# Minibinder substitutions against a Nocardia phosphopantetheine-binding protein

The target was a phosphopantetheine-binding protein from Nocardia, or possibly one domain of it.

Target sequence: MNEEFVSIIRARLPFLTDEEPLLPDANLTDLGLDSLRTVSLLLDLEDALAISLPDSIVGDPETFSTPQRLWQAVDEVRANS

Starting binder sequence: SISLIRLEVIYQILEEYPFLSDVFTDETVEMIKRMPDGDFFFVLIDILRVLRENEEAENLSYEEVKAIIKEILEEAIEAQ

Here is the predicted structure of the unmutated complex.
């Protein structure tokens, strides 16, 4: 995961302190990622990385479960664009 | 509960975008509360995308934005 991606996710996680690392397997819901923050995170990522995630990826509940899952989705879309 | 979570999301949207208050009628809110979770999630994406894009471009009036959001909601409700 690159630093831009991590920075974008951290902005939407109210329960992750500035001194805590964002672990690849962290449970994002436990860190405060609710429905509105998930949509905001999606739109932040699409804008910052100039990508569009397909509905099949966005609609998969595992996509936003951990940073590693979300990065895999982003990386796959970037590789195919 | 799911209904309380969805009401909170709607209220957060209205706090930032008060001009949308007449889009979220009591009838529309009741229909939103009954949507499947996946349908609600995609409706929320569509609404927020329209709002964010218009903030950046400033090319639509409030009435035009309301009309687009009403259409998003009507289509999602009719698909039930």
């Amino acid at each position: 995961m690159n630093e831009e991606f991590v920075s974008i996710i951290r902005a939407r996680l109210p329960f992750l302190t500035d001194e805590e690392p964002l672990l690849p397997d962290a449970n994002l819901t436990d860190l405060g990622l609710d429905s509105l923050r998930t949509v905001s995170l999606l739109l932040d990522l699409e804008d910052a990385l100039a990508i569009s995630l397909p509905d099949s990826i966005v609609g998969d509940p595992e996509t936003f479960s951990t940073p590693q899952r979300l990065w895999q989705a982003v990386d796959e879309v970037r590789a195919n664009s | 509960s799911i209904s309380l979570i969805r009401l909170e999301v709607i209220y957060q949207i209205l706090e930032e975008y008060p001009f949308l208050s007449d889009v979220f009628t009591d009838e529309t809110v009741e229909m939103i509360k009954r949507m499947p979770d996946g349908d609600f999630f995609f409706v929320l994406i569509d609404i927020l995308r329209v709002l964010r894009e218009n903030e950046e471009a400033e090319n639509l009036s409030y009435e035009e934005v309301k009309a687009i959001i009403k259409e998003i909601l009507e289509e999602a409700i009719e698909a039930q």

All structures and binding outcomes here are computer predictions, not measurements.

## L44M

Once L44M was introduced, predicted binding weakened sharply. In the starting design, Leu44 on the binder's fourth helix lay against target Ser35, Leu36 and Val39. With methionine, the binder could not be placed reliably on the target. Methionine is also hydrophobic but is longer and unbranched, so leucine's shape may have mattered. The starting design remained the current lead.

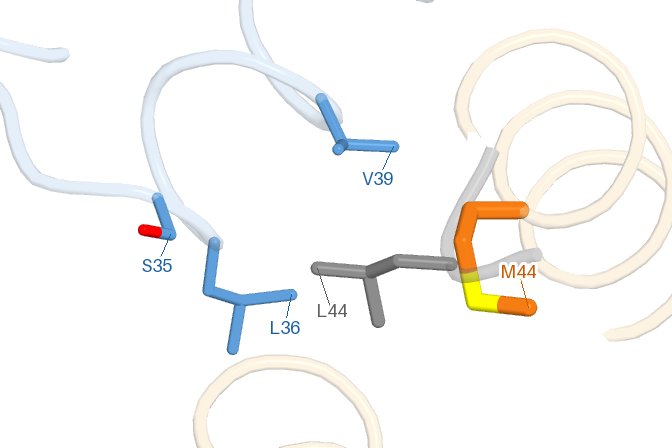
L44M beside target Ser35, Leu36 and Val39, with the old side chain in gray, the new one in orange and target residues in blue. The close-ups each come from a single predicted structure, whose polar contacts are dashed; the text follows the consensus of the predictions, so the two can differ.

## Q12F/I45V

Q12F/I45V on the binder sent predicted binding far below that of the current lead. Gln12, on the first helix, had touched target Leu36, while Ile45, on the fourth, had rested on target Val39 and Leu42. The design yielded no trustworthy bound structure and was dropped. Added bulk at position 12, a shorter reach at position 45, or both could have been responsible.

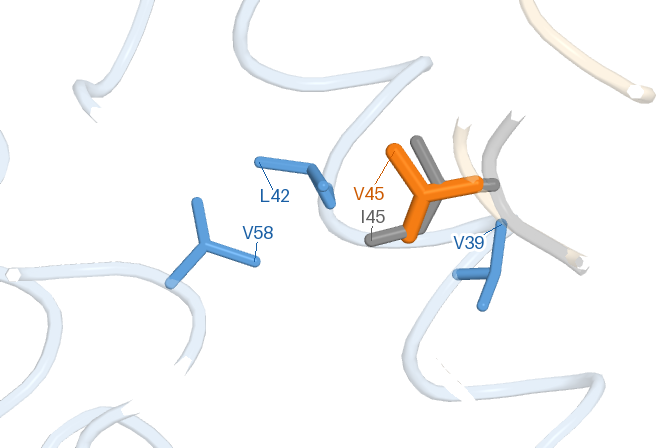
I45V with target Val39, Leu42 and Val58.

## L48T/E56F

With L48T/E56F, predicted binding moved in neither direction. Leu48, on the fourth helix, had contacted target Leu36 and Val39; threonine kept Val39 and traded Leu36 for Leu43. Binder Glu56 had sat near the like-charged target Asp47, whereas phenylalanine made no lasting contact. Binder Arg52 also settled against target Asp44. Reduced repulsion may have offset a smaller hydrophobic side chain, or neither change mattered much. The pair was not kept.

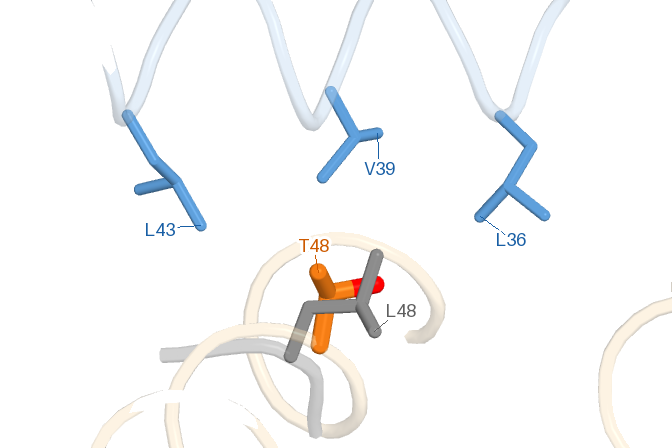
L48T with target Leu36, Val39 and Leu43.

## F42S/L44Y

F42S/L44Y appeared highly detrimental to predicted binding. Binder Phe42, on the fourth helix, had covered target Asp55, Val58 and Gly59, and Leu44 had met target Ser35, Leu36 and Val39. No dependable binding arrangement emerged, and the design was discarded. Serine removed a broad nonpolar surface and tyrosine added bulk, but their effects could not be separated.

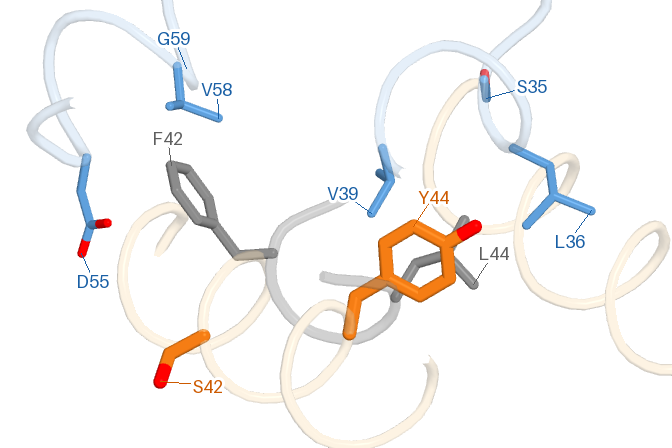
F42S/L44Y with target Ser35, Leu36, Val39, Asp55, Val58 and Gly59.

## R52Q

The computed verdict on R52Q was much poorer binding. Arg52, on the binder's fourth helix, had formed salt bridges with target Asp44 and Asp47 and leaned on Leu43, despite the positive target Arg12 nearby. Neutral glutamine lost the salt bridges and only grazed Leu43, and binder Leu44 came away from target Ser35. Pairing with the aspartates probably outweighed any repulsion from Arg12. Arginine was retained.

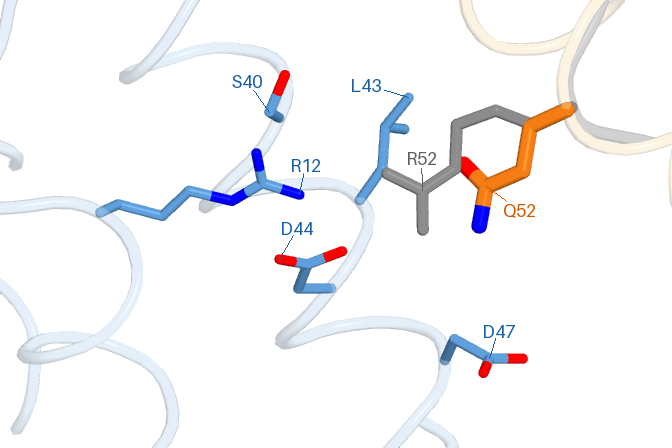
R52Q with target Arg12, Ser40, Leu43, Asp44 and Asp47.

## Q12G

After Q12G was introduced, the modelled interaction persisted essentially unaltered. Binder Gln12 had rested against target Leu36, which glycine scarcely reached. Since removing the side chain cost so little, that contact probably contributed little. The current lead kept Gln12.

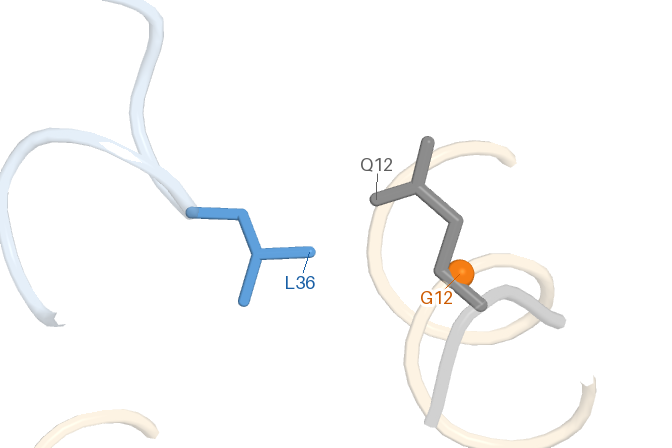
Q12G next to target Leu36.

## F41Y/R52A

F41Y/R52A took predicted binding steeply down from the current lead. Phe41, on the binder's fourth helix, had nestled among target Thr38, Val39 and Val58. Tyrosine added a hydroxyl to that ring, while alanine removed the charge with which Arg52 had engaged target Asp44 and Asp47. The binder's placement became uncertain, and the pair was rejected. Given the R52Q result, losing arginine might have been enough, so the effect of tyrosine remained unknown.

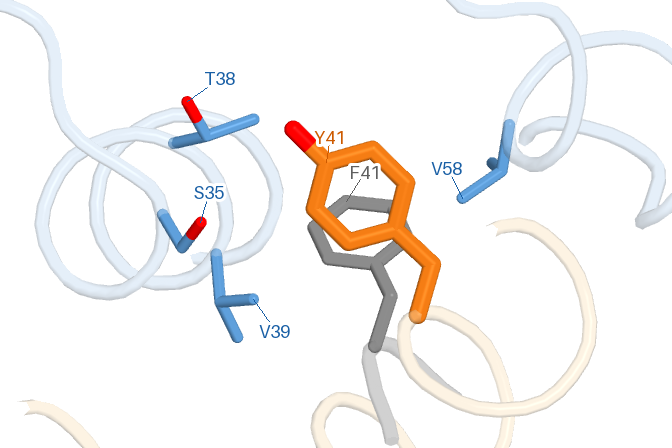
F41Y with target Ser35, Thr38, Val39 and Val58.

## L48M

For L48M, the direction of predicted binding was upward. Methionine lay against target Leu36 and Val39 just as binder Leu48 had, so the contacts alone did not explain the gain. Its flexible, nonpolar chain may have fitted that surface more closely. This design became the current lead.

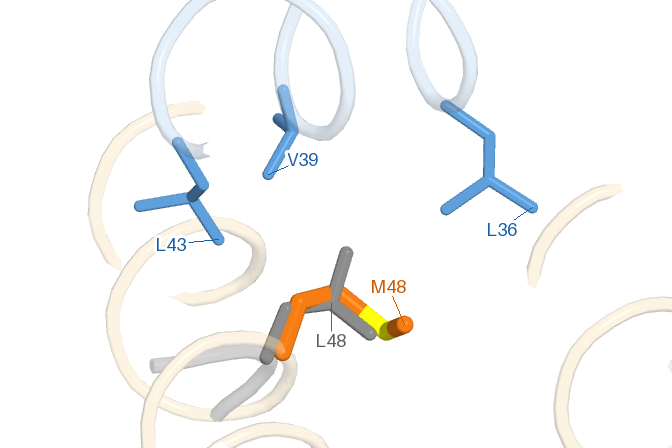
L48M with target Leu36, Val39 and Leu43.

## G38L

G38L appeared beneficial to modelled binding. Gly38, on the binder's fourth helix, had made no consistent contact, but leucine reached target Gly59. A glycine leaves the target's backbone exposed for a nonpolar side chain to cover, which may have extended the interface. Leucine also favors helices more than glycine does. G38L joined L48M in the current lead.

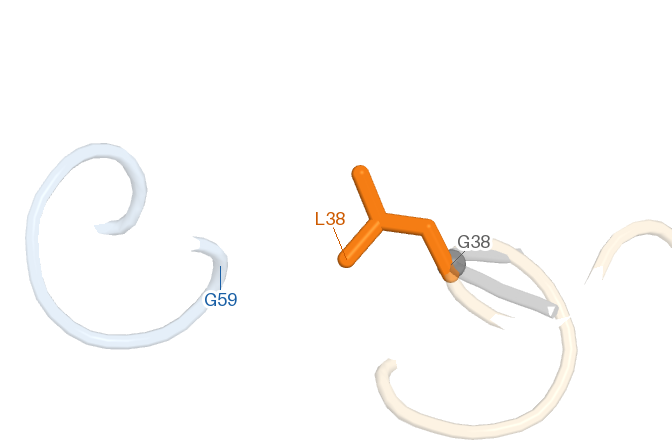
G38L next to target Gly59.

## L44F

The verdict for L44F was that predicted binding worsened greatly. Phenylalanine kept binder Leu44's contacts with target Leu36 and Val39 but lost Ser35, and binder Gln12 no longer met target Leu36. The ring may have been too large for the space, disturbing the neighboring contact. As with methionine, hydrophobicity alone did not seem sufficient, and leucine stayed.

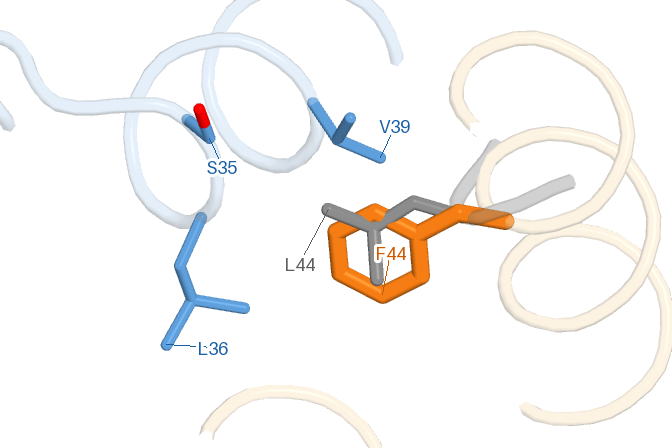
L44F with target Ser35, Leu36 and Val39.

## F41Q

Once F41Q was in place, the predicted interaction weakened. Glutamine gave up binder Phe41's packing against target Thr38, Val39 and Val58 and instead hydrogen-bonded to the Val58 backbone. That polar link apparently did not make up for the surface the ring had covered. The substitution was not carried forward.

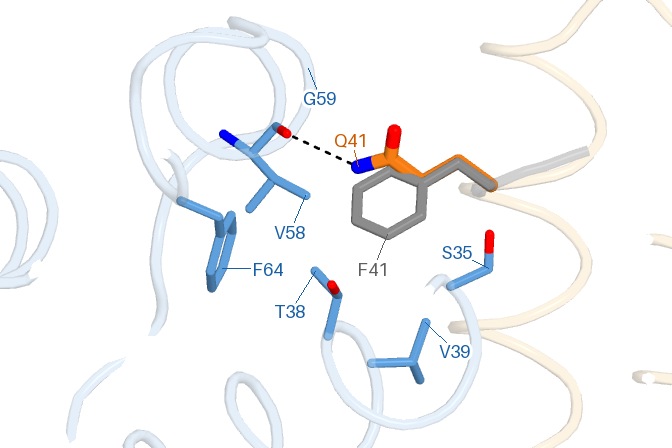
F41Q with target Ser35, Thr38, Val39, Val58, Gly59 and Phe64.

## F42Y

F42Y left computed binding far down against the current lead. Like binder Phe42, tyrosine lay against target Asp55 and Val58, and it added a hydrogen bond to Asp55, but contact with Gly59 disappeared. Accommodating the hydroxyl may have shifted the ring out of a close fit. Phenylalanine was kept.

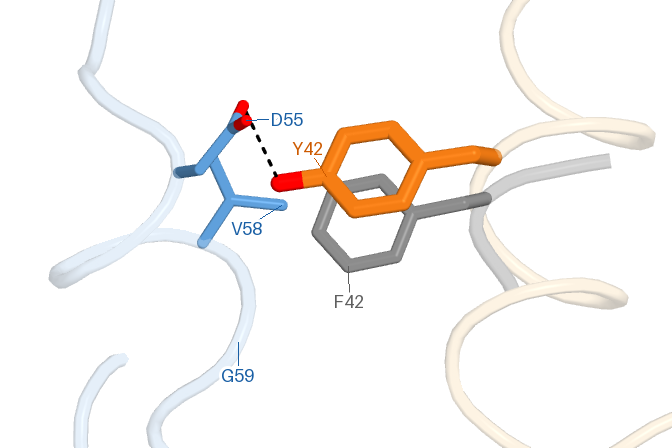
F42Y with target Asp55, Val58 and Gly59.

## Q12Y

With Q12Y, predicted binding went downward. Tyrosine touched target Leu36, as binder Gln12 had, but binder Leu44 lost its contact with target Ser35. Position 12 had tolerated glycine, while the design containing phenylalanine had fared badly, so a large ring here may have crowded the interface. The current lead was unchanged.

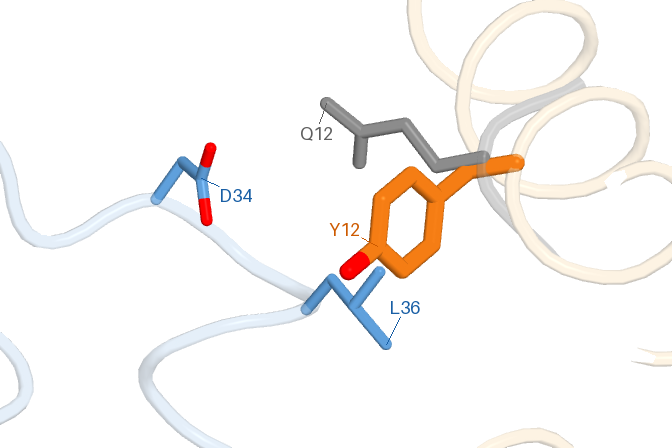
Q12Y with target Asp34 and Leu36.

## F42H

F42H appeared very damaging to predicted binding. Histidine held on to target Asp55 but lost binder Phe42's contacts with Val58 and Gly59. Its smaller, more polar ring was probably a poor cover for this patch. Together with F42Y, this suggested that the site preferred a wholly nonpolar ring. The design was set aside.

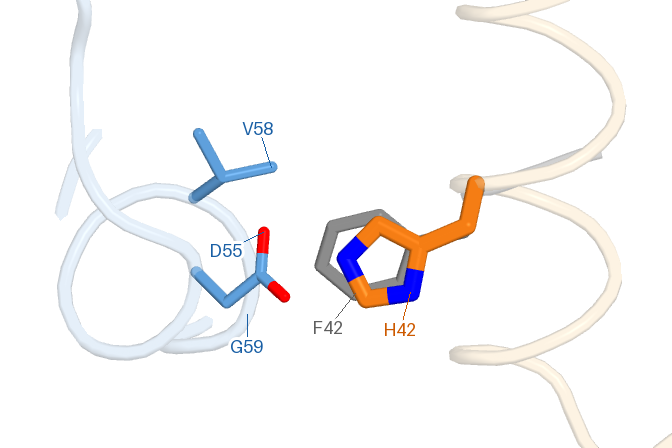
F42H with target Asp55, Val58 and Gly59.

## F41I

For F41I, the computed verdict was a severe loss of binding. Where binder Phe41 had met target Thr38, Val39 and Val58, isoleucine made no persistent contact. Although hydrophobic, it is shorter and branches close to the backbone. Reach therefore seemed important, which may also explain why the longer glutamine had cost less. Phe41 stayed.

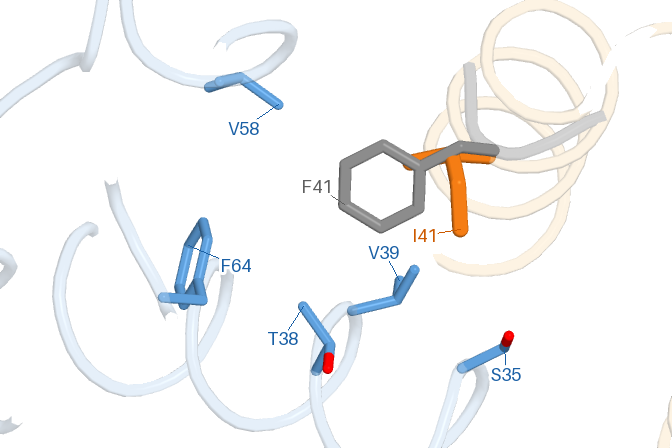
F41I with target Ser35, Thr38, Val39, Val58 and Phe64.

## M48K

When M48K was introduced, modelled binding weakened. Lysine still lay along target Leu36 and Val39, as binder Met48 had, but binder Leu44 lost contact with target Ser35 and Leu36. Lysine offers similar length and flexibility, but its charge may have suited this nonpolar patch poorly and unsettled the nearby packing. Methionine was retained.

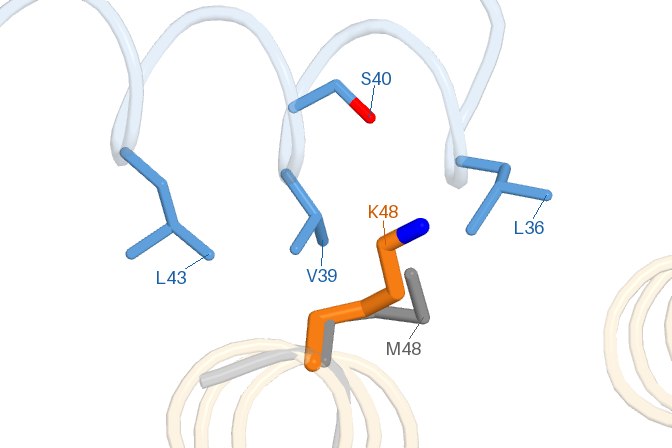
M48K with target Leu36, Val39, Ser40 and Leu43.

## I5D/V9A

I5D/V9A brought predicted binding up relative to the current lead. Neither Ile5 nor Val9, on the binder's first helix, had made stable contact. Asp5 now sat against target Ser35 and hydrogen-bonded to its side chain and backbone, despite the like-charged target Asp34 nearby. Ala9 only brushed target Leu36, while binder Ile13 gained a contact with that leucine.

Aspartate is a good hydrogen-bond acceptor, and the smaller alanine may have let the helix approach more closely. Neither was tested alone, so the gain belonged to the pair, and both entered the current lead.

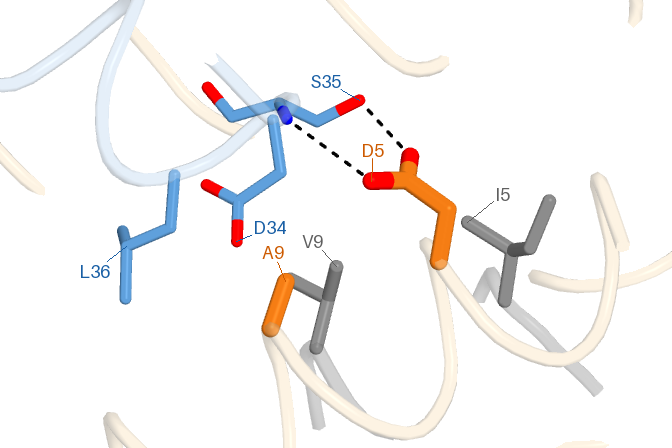
I5D/V9A with target Asp34, Ser35 and Leu36.

## E27K/E56K

For E27K/E56K, predicted binding showed no real shift. Position 27, on the binder's third helix, made no regular contact with either side chain. Binder Glu56 had no steady partner in the current lead, whereas Lys56 formed a salt bridge with target Asp47. However, binder Glu53 also came near Asp47. That repulsion may have cancelled the gain, or a salt bridge at the interface's edge was worth little. Neither substitution was adopted.

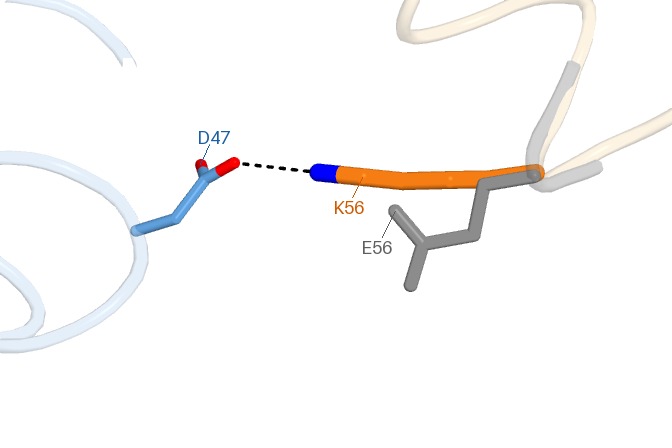
E56K next to target Asp47.

## L44K

L44K appeared strongly detrimental to computed binding. Lysine hydrogen-bonded to target Ser35 but gave up binder Leu44's packing against Ser35, Leu36 and Val39. Binder Asp5 also lost its packing on Ser35 and its hydrogen bond to that residue's backbone, and moved away from target Asp34. A long, charged chain probably disrupted a spot suited to leucine's compact, nonpolar shape. It was not kept.

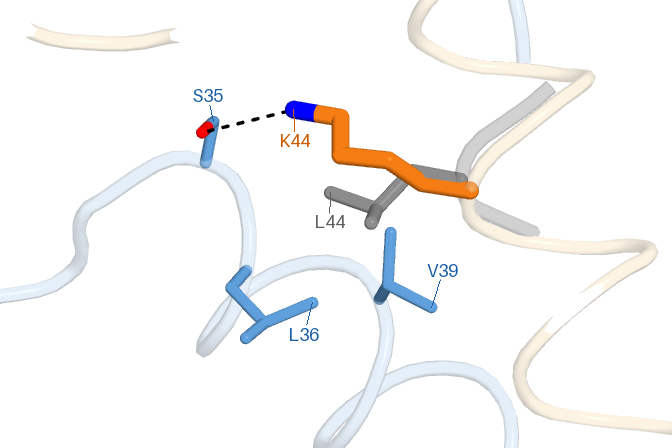
L44K with target Ser35, Leu36 and Val39.

## Final design

The best design carried I5D/V9A/G38L/L48M. It was predicted to bind far better than the starting design, and its interface was modelled with confidence.

Final binder sequence: SISLDRLEAIYQILEEYPFLSDVFTDETVEMIKRMPDLDFFFVLIDIMRVLRENEEAENLSYEEVKAIIKEILEEAIEAQ

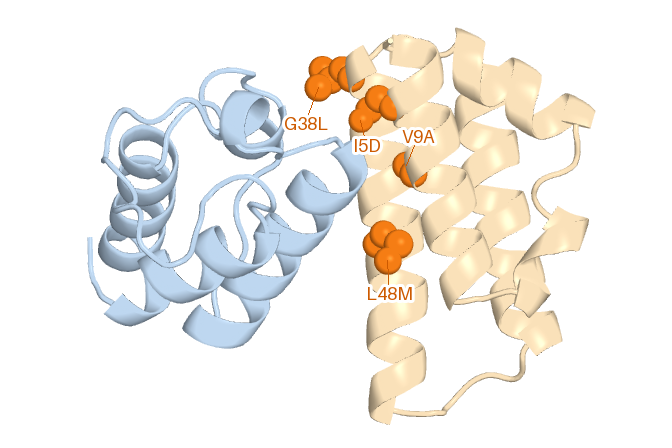
The final complex, with the target in pale blue, the binder in pale orange and side chains that differ from the start as orange spheres.

## What the predictions favored for this target

The predictions favored closely fitted nonpolar side chains along the binder's fourth helix. Phe41 suited target Thr38, Val39 and Val58, Phe42 suited Asp55, Val58 and Gly59, and Leu44 suited Ser35, Leu36 and Val39. Every design that altered one of these binder residues fared worse. Flexible, uncharged Met48 was preferred over target Leu36 and Val39, and Leu38 usefully reached target Gly59. Binder Ile45 lay on target Val39 and Leu42 but was never varied alone.

Beside this patch, the predictions favored binder Arg52, which paired with target Asp44 and Asp47 and, in the final design, hydrogen-bonded to the Ser40 backbone. Binder Arg49 formed a salt bridge with target Glu46, though its importance went untested. On the first helix, the favored combination was Asp5 with a small Ala9, which came with hydrogen bonds to target Ser35 and contact between binder Ile13 and target Leu36.

The predictions argued against a bulky ring at binder positions 12 or 44, lysine at 44 or 48, shortening the side chain at 41, and neutralizing Arg52. They also disfavored trading nonpolar packing for a hydrogen bond, an exchange that accompanied weaker modelled binding at positions 41, 42 and 44.